The target is the flagellar protein FlgN from a Bacillota bacterium.

Target sequence: MATAKLARLVDIYQQELDRFCRMRALAAEQAQCVAASNFTVLNRILERRQDLAEEIGGLSQQAQAVAQQLAADLGLPETNVSNLRQKLPEAAVAPLEQVLAQLGQVAEAIQEIDKESEAELRRAMQGLRGEMSNVQRGQTAMRAYKNAPQPNAARFLDEKK

Starting binder sequence: SEKEEELAEVKKEYKKVKKEVKKVRDAGNDSDAVRSADATADETDDGSEDVVENSDNDGKVIIFLQYAIVLLKLLFNMLQLIYLVMQL

Co-folded model of the target and the binder:
């Protein structure tokens, strides 16, 4: 029955929403740990997020299967809010529309946090690149000074990396 | 299509960081080899820090790699999230 399949689809998306909300909380914690350079906790957070992403992926496969069955039952080319409104009362479709909007909002919030975390990590790496390059030039100059300049087989081979 | 472009861009950045990590690791393994050091010897930079910071540079390489590994994991999570959103 189409109403039962629509209710099942909403239930699956509610389960996805729970996981996305947990992922949002982890992303917020991640942002604090990036600022604190807490690599141990960061690695743990990102592993937990990966586990949640896998759970969401599994739920999405279930949702796709139910959505295909629902579309077939209603003679629709695909299940979306616009198509469902052609066949079902607004009151029946509203819960699906609401949970999809919530999923989009939570996912967007996570993406915004992640872009900020990426930018902060890249800034830290850029600072370290500059410091490493300066120290390496000093080490190279002192090594050349101490050992007196001498031909070295490696100097005619410029290794690419 | 817009999400597909975002996915491709993040995938490109992931590959760039992965290559940089490999380059930094390989340079550390070959630090005694004068090959990469000869590129720095061509520099006209006169603002070098004190050379007694050899252990400080090793610590900075380690910290850089820690940041880079976390960044790789973050980028991978960002790819997964884009993919999941595309399925909604």
């Amino acid at each position: 029955m189409a109403t039962a399949k629509l209710a099942r689809l909403v239930d699956i998306y509610q389960q996805e929403l729970d996981r996305f909300c947990r992922m949002r909380a982890l992303a917020a914690e991640q942002a604090q740990c990036v600022a604190a350079s807490n690599f141990t906790v960061l690695n743990r957070i990102l592993e937990r997020r990966q586990d949640l992403a896998e759970e969401i992926g599994g739920l999405s496969q279930q949702a796709q299967a139910v959505a295909q069955q629902l579309a077939a039952d209603l003679g629709l080319p695909e299940t979306n809010v616009s198509n469902l409104r052609q066949k079902l009362p607004e009151a029946a479709v509203a819960p699906l529309e609401q949970v999809l909007a919530q999923l989009g909002q939570v996912a967007e919030a996570i993406q915004e946090i992640d872009k900020e975390s990426e930018a902060e990590l890249r800034r830290a790496m850029q600072g370290l690149r500059g410091e490493m390059s300066n120290v390496q030039r000093g080490q190279t100059a002192m090594r050349a000074y101490k050992n007196a300049p001498q031909p070295n087989a490696a100097r005619f081979l410029d290794e690419k990396k | 299509s817009e999400k597909e472009e975002e996915l491709a861009e993040v995938k490109k950045e992931y590959k760039k960081v992965k290559k940089e990590v490999k380059k930094v690791r390989d340079a550390g393994n070959d630090s005694d080899a004068v090959r990469s050091a000869d590129a720095t010897a061509d520099e006209t930079d006169d603002g070098s820090e004190d050379v007694v910071e050899n252990s400080d540079n090793d610590g900075k390489v380690i910290i850089f790699l820690q940041y880079a590994i976390v960044l790789l994991k973050l980028l991978f999570n960002m790819l997964q999230l884009i993919y999941l959103v595309m399925q909604l």

All structures and binding effects described here are computed, and none is measured experimentally.

## Step 1: E20K, D45Q, I63A

In the starting binder, the initial parent, E20 forms a salt bridge with target R129, D45 makes no lasting contact, and I63 rests on target F39 and L128. The mutant should bind far less avidly than the parent and is discarded.

The model cannot place it reliably on the target. Reversing the charge that faces R129 and trimming a hydrophobic side chain are both plausible causes.

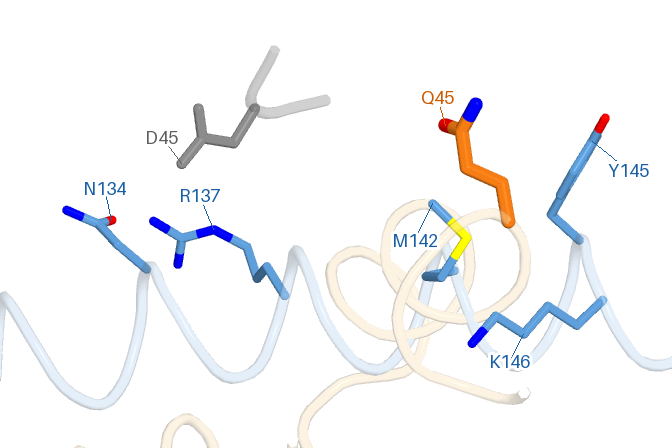
Binder D45Q, overlaid on the parent's pose near target R137, M142 and Y145, with the old side chain gray, the new one orange and target residues blue. These views use one predicted model apiece and draw its polar contacts as dashes; some don't hold up in repeat predictions, and the text doesn't count them.

## Step 2: V70I, L71I, L84Q

All three mutations lie in binder helix 3, where V70 touches target L42 and L121, L71 touches target E118, L121, R122 and M125, and L84 touches target A53 and I56. Predicted affinity stands far below that of the parent, which is retained.

The binder shifts: its I70 and Q84 disengage, I71 only grazes target L46, and the salt bridges to target R122 and R129 disappear. Altered side-chain shapes and a polar amide at a nonpolar site probably spoil the fit.

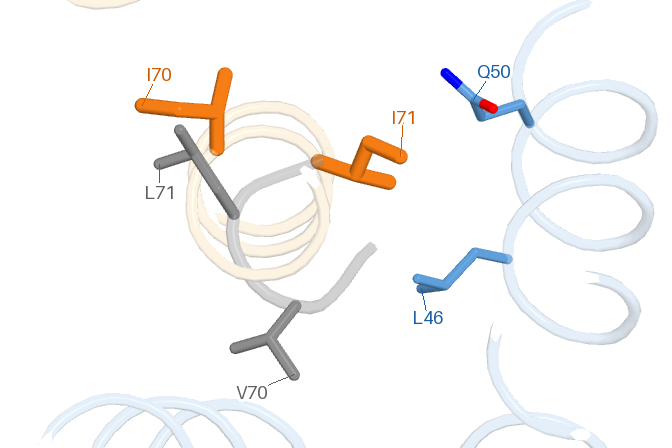
Binder L71I and V70I near target L46 and Q50, with the parent overlaid on the mutant's pose.

## Step 3: T40E, V70Y, I82L

Binder T40, in helix 2, has no regular partner. In helix 3, V70 sits against target L42 and L121, and I82 brushes target Q111. Carrying these mutations, the binder is probably much weaker than the parent, and it is dropped.

No dependable complex emerges. Tyrosine may be too bulky for the space that valine fills, although the other mutations could contribute.

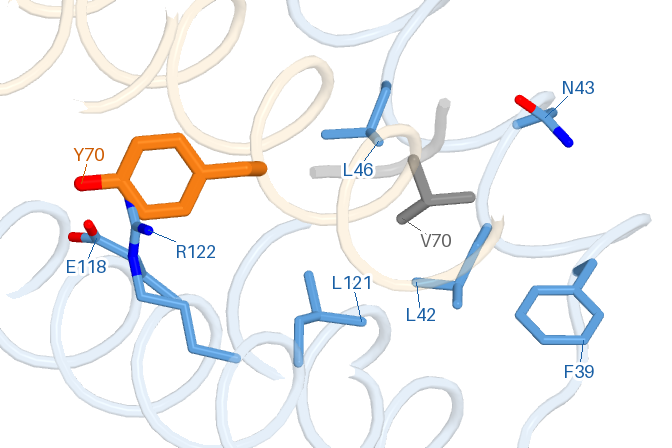
Binder V70Y, overlaid on the parent's pose among target F39, L42, L46 and L121.

## Step 4: V34I, D45L, L84G

Binder V34 and D45, in helix 2, do not engage the target, whereas L84 covers target A53 and I56. The computed binding call is a large loss, so the parent stays.

The binding mode is again unresolved. L84G is the likeliest cause, since glycine removes a hydrophobic contact and tends to destabilize helices.

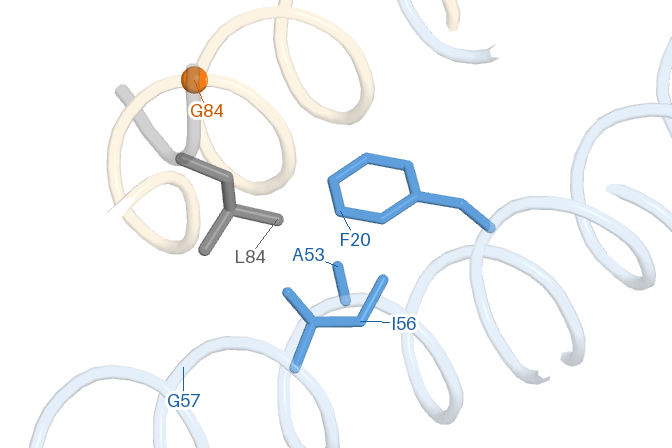
Binder L84G, overlaid on the parent's pose beside target F20, A53, I56 and G57.

## Step 5: E20P, D45V, Q80P

Binder E20, in helix 1, pairs with target R129, D45 has no partner, and Q80, in helix 3, leans on target A53. The mutant should bind less avidly than the parent and is not kept.

None of the new residues holds a contact. The binder moves, its K3 and E6 pair with target E118 and R122, and its L84 leaves target A53. Proline cannot donate a backbone hydrogen bond, so both mutated helices may be distorted.

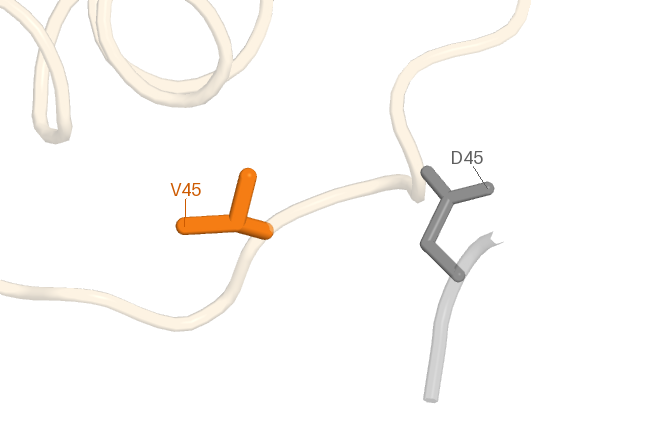
Binder D45V, with the parent overlaid on the mutant's pose and no target residue near enough to draw.

## Step 6: T40I, G47A, I63E

Binder T40 and G47, in helix 2, make no persistent contact, and I63 lies against target F39 and L128. Predicted affinity stands above that of the parent, and this mutant becomes the new parent.

In a shifted pose, binder I40 meets target E118 and R122, binder A47 meets target R129, and binder E63 retains the isoleucine's partners. Binder E43 and D50 take over the salt bridges to target R122 and R129 from binder E13 and E20. The gain plausibly comes from recruiting helix 2, with alanine also favoring helical structure, but no mutation is tested alone.

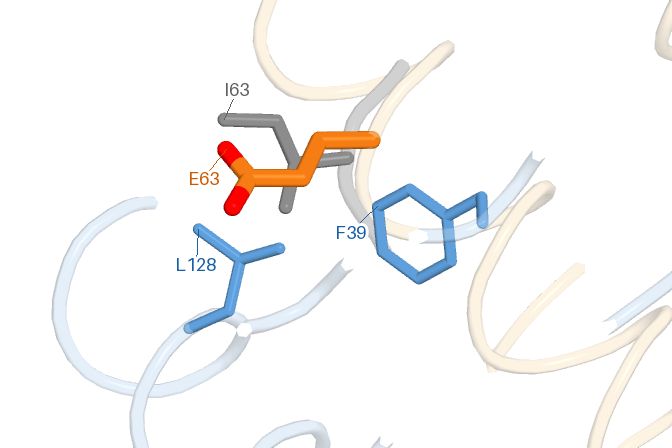
Binder I63E beside target F39 and L128.

## Step 7: D56Q, N77F, L88F

Binder loop residue D56 skims target Q139 and R143, N77 in helix 3 touches target R49, and the terminal L88 rests on target Y13 and L103. With these mutations the binder is probably far weaker than the parent, and it is set aside.

It adopts another pose, with binder Q56 and F77 unengaged and the F88 backbone hydrogen-bonded to target T79 and N80. The added aromatic rings may not fit the original site.

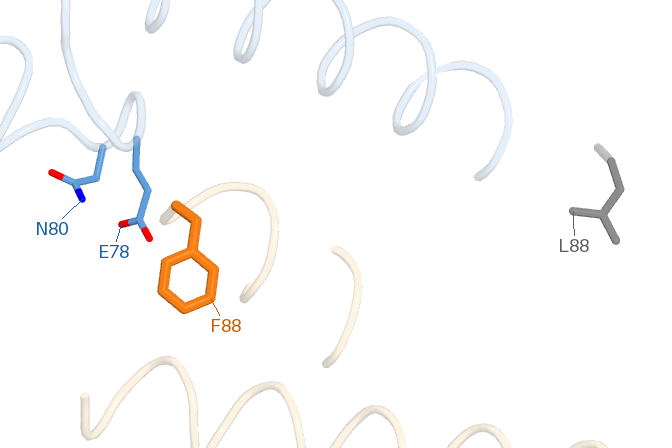
Binder L88F near target E78 and N80, with the parent overlaid on the mutant's pose.

## Step 8: K60R, E63D, L75Q

In binder helix 3, K60 touches target L128 and M132 and pairs with target E131. Binder E63 contacts target F39 and L128, and L75 contacts target E118. The predicted binding call is a large loss, and the parent is unchanged.

Binder R60 keeps the lysine's contacts, the shorter D63 hardly reaches its partners, and Q75 hydrogen-bonds to target E118. Binder I40 leaves target R122, and binder D50 loses its bridge to target R129. A looser helix 2 may contribute, but these modest changes do not readily explain so large a drop.

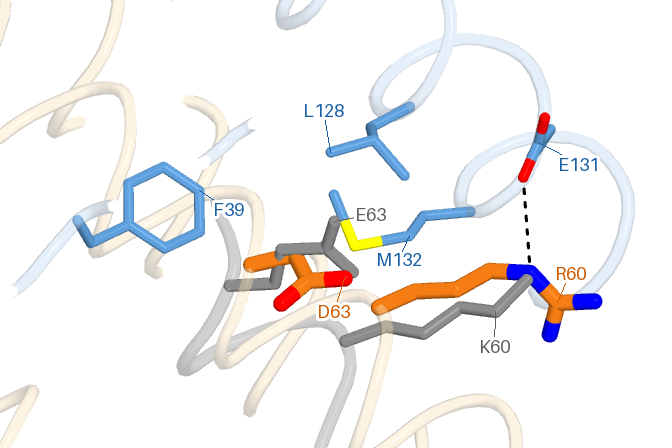
Binder K60R and E63D with target F39, L128, E131 and M132.

## Step 9: F64V, N77E, L84M

Along binder helix 3, F64 lies on target M125 and L128, N77 on target R49, and L84 on target A53 and I56. The mutant should bind less avidly than the parent and is discarded.

Binder V64 keeps the same partners, E77 adds a hydrogen bond to the backbone of target Q50, and M84 extends to target F20. However, binder L71 loses target M125 and binder F76 loses target Q50. Valine probably covers the hydrophobic patch less fully than an aromatic ring.

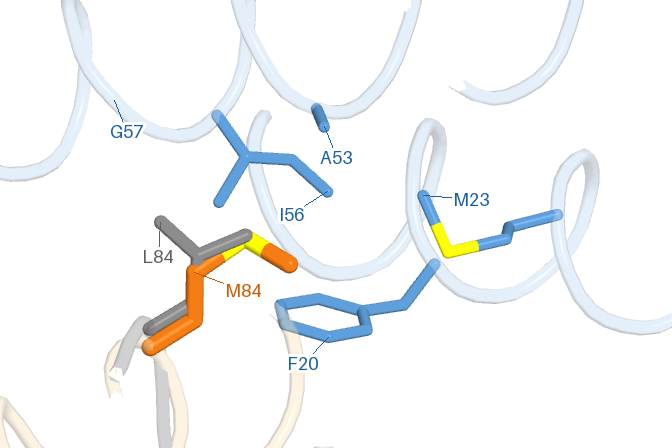
Binder L84M among target F20, M23, A53 and I56.

## Step 10: V51L, L74A, L88K

Binder V51, in helix 2, touches target M132. Binder L74, midway along helix 3, sits among target L46, D114, S117 and E118, and L88 contacts target Y13 and L103. Modelled affinity stands far below that of the parent, which remains in place.

Binder L51 keeps its partner, and K88 adds a salt bridge to target E16 and a hydrogen bond to target S60. Binder A74 only grazes target Q30 and L46, and nearby binder L71 and F76 lose contacts. A central cavity probably outweighs the polar gains at the tip.

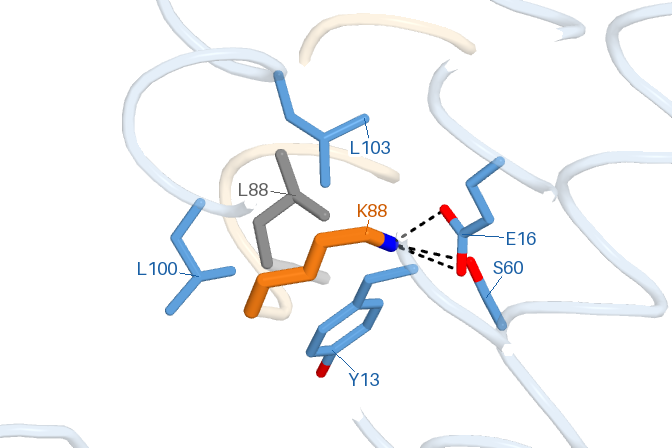
Binder L88K with target Y13, E16, S60 and L103.

## Step 11: F64N, L81I, I82A

In binder helix 3, F64 covers target M125 and L128, L81 meets target F20, I110 and Q111, and I82 skims target Q111. Carrying these mutations, the binder is probably weaker than the parent, and it is dropped.

Binder N64 turns to target R129 and M132, I81 trades target F20 and I110 for M23, and A82 remains marginal. The helix 2 salt bridges also rearrange. Lost hydrophobic coverage is the likely cost, consistent with step 9.

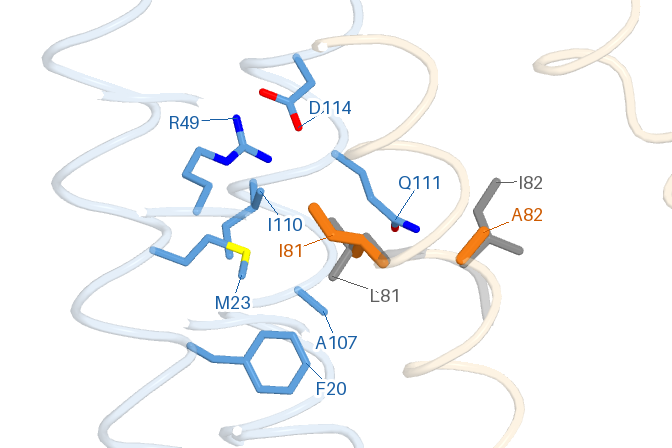
Binder L81I and I82A near target F20, M23, I110 and Q111.

## Step 12: E63W, L74Y, Q87M

Binder E63 touches target F39 and L128, L74 lies among target L46, D114, S117 and E118, and Q87 brushes target S60 and Q64. The computed binding call is a large loss, so the parent stays.

Binder W63 exchanges target L128 for S37, Y74 hydrogen-bonds to target S117, and M87 remains peripheral. The binder shifts and loses its salt bridges to target R122 and E131, suggesting that the large rings displace it. Together with step 10, this points to a size preference at binder position 74.

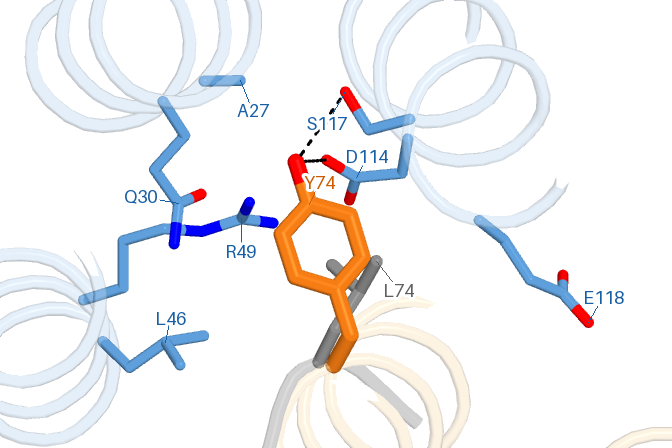
Binder L74Y among target Q30, L46, D114 and S117.

## Step 13: S55K, V61N, L84F

Binder loop residue S55 lightly contacts target M132 and Q136. In helix 3, V61 grazes target M132 and L84 rests on target A53 and I56. The mutant should bind much less avidly than the parent and is not kept.

Binder K55 finds no partner, N61 stays marginal, F84 additionally reaches target G57, and L71 loses target R122. The contacts give no clear explanation, although every replacement of binder L84 has accompanied a predicted loss.

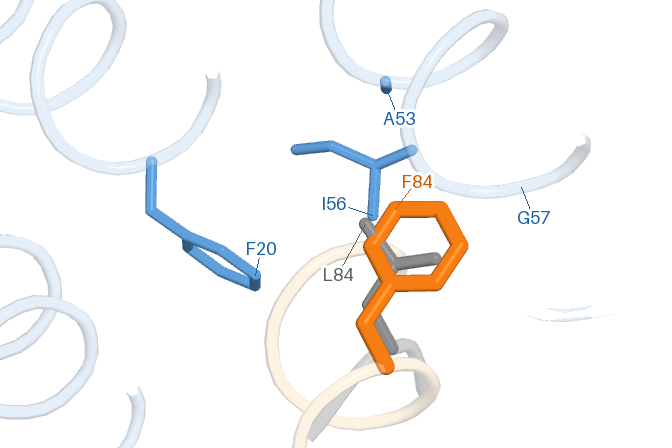
Binder L84F beside target F20, A53, I56 and G57.

## Step 14: E6L, D45L, D56P

Binder E6, in helix 1, and D45, in helix 2, have no stable partners, while loop residue D56 skims target Q139 and R143. Predicted affinity stands above that of the parent, and all three mutations are carried forward.

Neither leucine engages the target, and binder P56 only brushes target Q136 and Q139. Elsewhere, binder K16 hydrogen-bonds to target Q50, binder S55 settles on target M132, and binder E13 nears the similarly charged target E47. The benefit may be indirect, through the binder's fold or reduced negative charge. D45L also appears in step 4, making it a less likely cause of that loss.

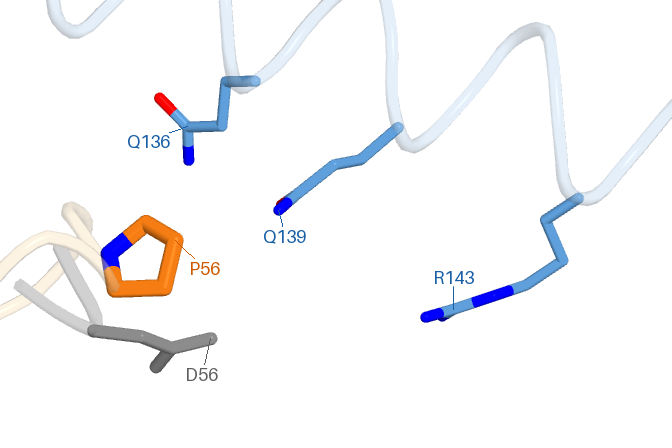
Binder D56P near target Q136, Q139 and R143.

## Step 15: I40T, P56D, F64Y

Binder I40 contacts target E118 and R122, P56 grazes target Q136 and Q139, and F64 covers target M125, L128 and M132. With these mutations the binder is probably about as strong as the parent, which is retained.

Binder T40 makes only faint contact, D56 forms a salt bridge with target R143, and Y64 keeps the phenylalanine's partners. Unlike valine or asparagine, tyrosine preserves the ring, which likely explains its tolerance. Neither binder I40 nor P56 appears essential here.

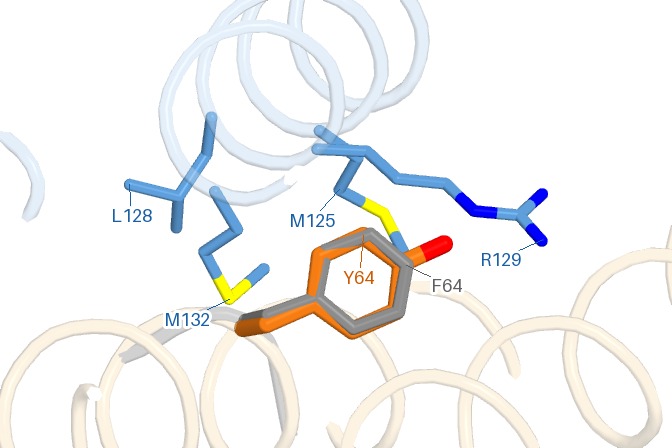
Binder F64Y against target M125, L128, R129 and M132.

## Step 16: P56D, K60L, Q87N

Binder P56 skims target Q136 and Q139. Binder K60 touches target L128 and M132 and pairs with E131, and binder Q87 touches target S60. The predicted binding call is essentially no change, and the parent stays.

Binder D56 and N87 make only slight contact. Binder L60 gives up the salt bridge but still lies against target E131 and M132, while binder F64 gains target R129. Nonpolar contact may compensate for the lost charge pair.

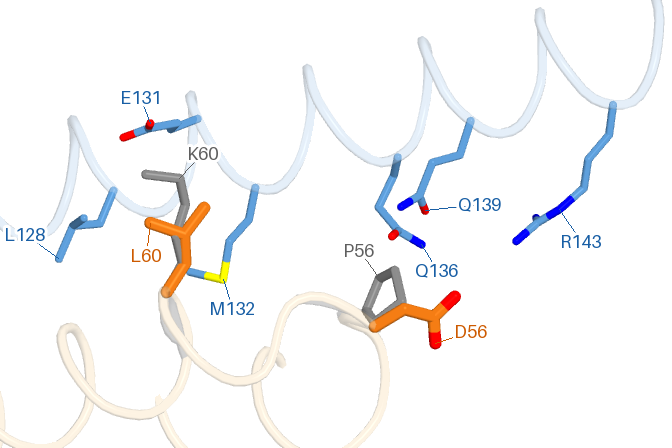
Binder K60L and P56D with target E131, M132, Q136 and Q139.

## Step 17: N57D, V70A, Q87H

Binder loop residue N57 has no regular partner, V70 contacts target L42, L46 and L121, and Q87 contacts target S60. The mutant should bind about as avidly as the parent and does not replace it.

Binder D57 remains unengaged, H87 skims target S60 and Q64, and A70 retains only target L42. Given steps 2 and 3, binder position 70 seems to accept a smaller side chain more readily than a larger one.

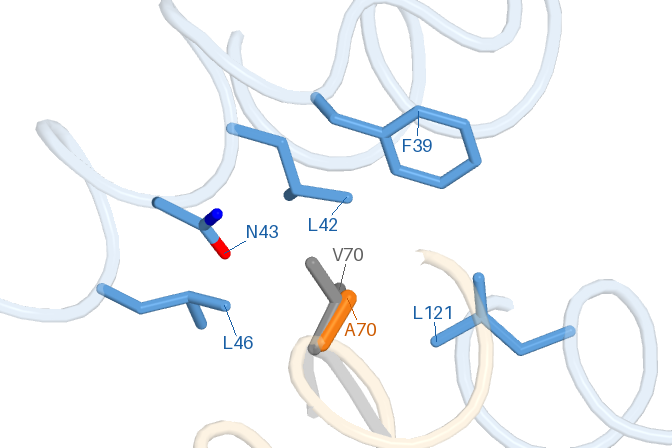
Binder V70A near target L42, L46 and L121.

## Step 18: E63D, L71K, Q87K

Binder E63 touches target F39 and L128, L71 touches target E118, L121, R122 and M125, and Q87 touches target S60. Predicted affinity stands about level with that of the parent, which is kept.

Binder D63 and K87 make little contact. Binder K71 lies along target L121 and M125 and pairs with E118, though it approaches the positive R122, which binder I40 and E43 release. Lysine's flexible stem may mimic leucine better than the β-branched isoleucine of step 2. The tolerance of E63D here suggests that it does not by itself explain step 8.

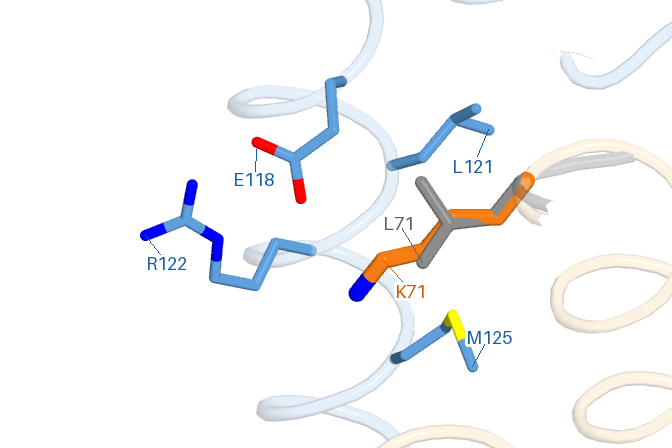
Binder L71K among target E118, L121, R122 and M125.

## Final design and target preferences

The best design is the step 14 mutant, which carries E6L, T40I, D45L, G47A, D56P and I63E. It has a confidently modelled interface and is predicted to bind far more strongly than the starting binder.

Final binder sequence: SEKEELLAEVKKEYKKVKKEVKKVRDAGNDSDAVRSADAIADETLDASEDVVENSPNDGKVIEFLQYAIVLLKLLFNMLQLIYLVMQL

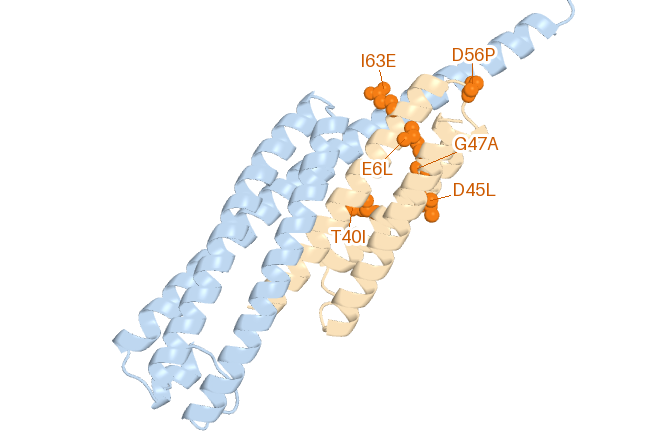
The final complex, with the target pale blue, the binder pale orange and side chains that differ from the start as orange spheres.

The predictions favor a largely hydrophobic face along binder helix 3, although mutations always come in groups, so individual preferences are inferred. Binder position 64 suits an aromatic ring over target M125, L128 and M132. Binder Y67, never varied, spans target F39, L121 and M125 and hydrogen-bonds to S37. Binder position 70 suits valine or alanine, and 71 leucine or lysine. Leucine is favored at binder 74 against target L46, at 81 against target F20 and I110, at 84 against target A53 and I56, and at 88 against target Y13 and L103.

The models also favor support from binder helix 2, where acidic E43 and D50 pair with target R122 and R129 beside nonpolar I40, A47 and V51. Binder positions 56 and 87 appear more permissive, and the salt bridge from binder 60 seems dispensable.

The predictions disfavor proline within the helices, added bulk at binder 70, large aromatics at binder 63, 74, 77, 84 and 88, and truncation of binder 64, 74 or 84. New polar contacts generally do not appear to repay a poorer hydrophobic fit.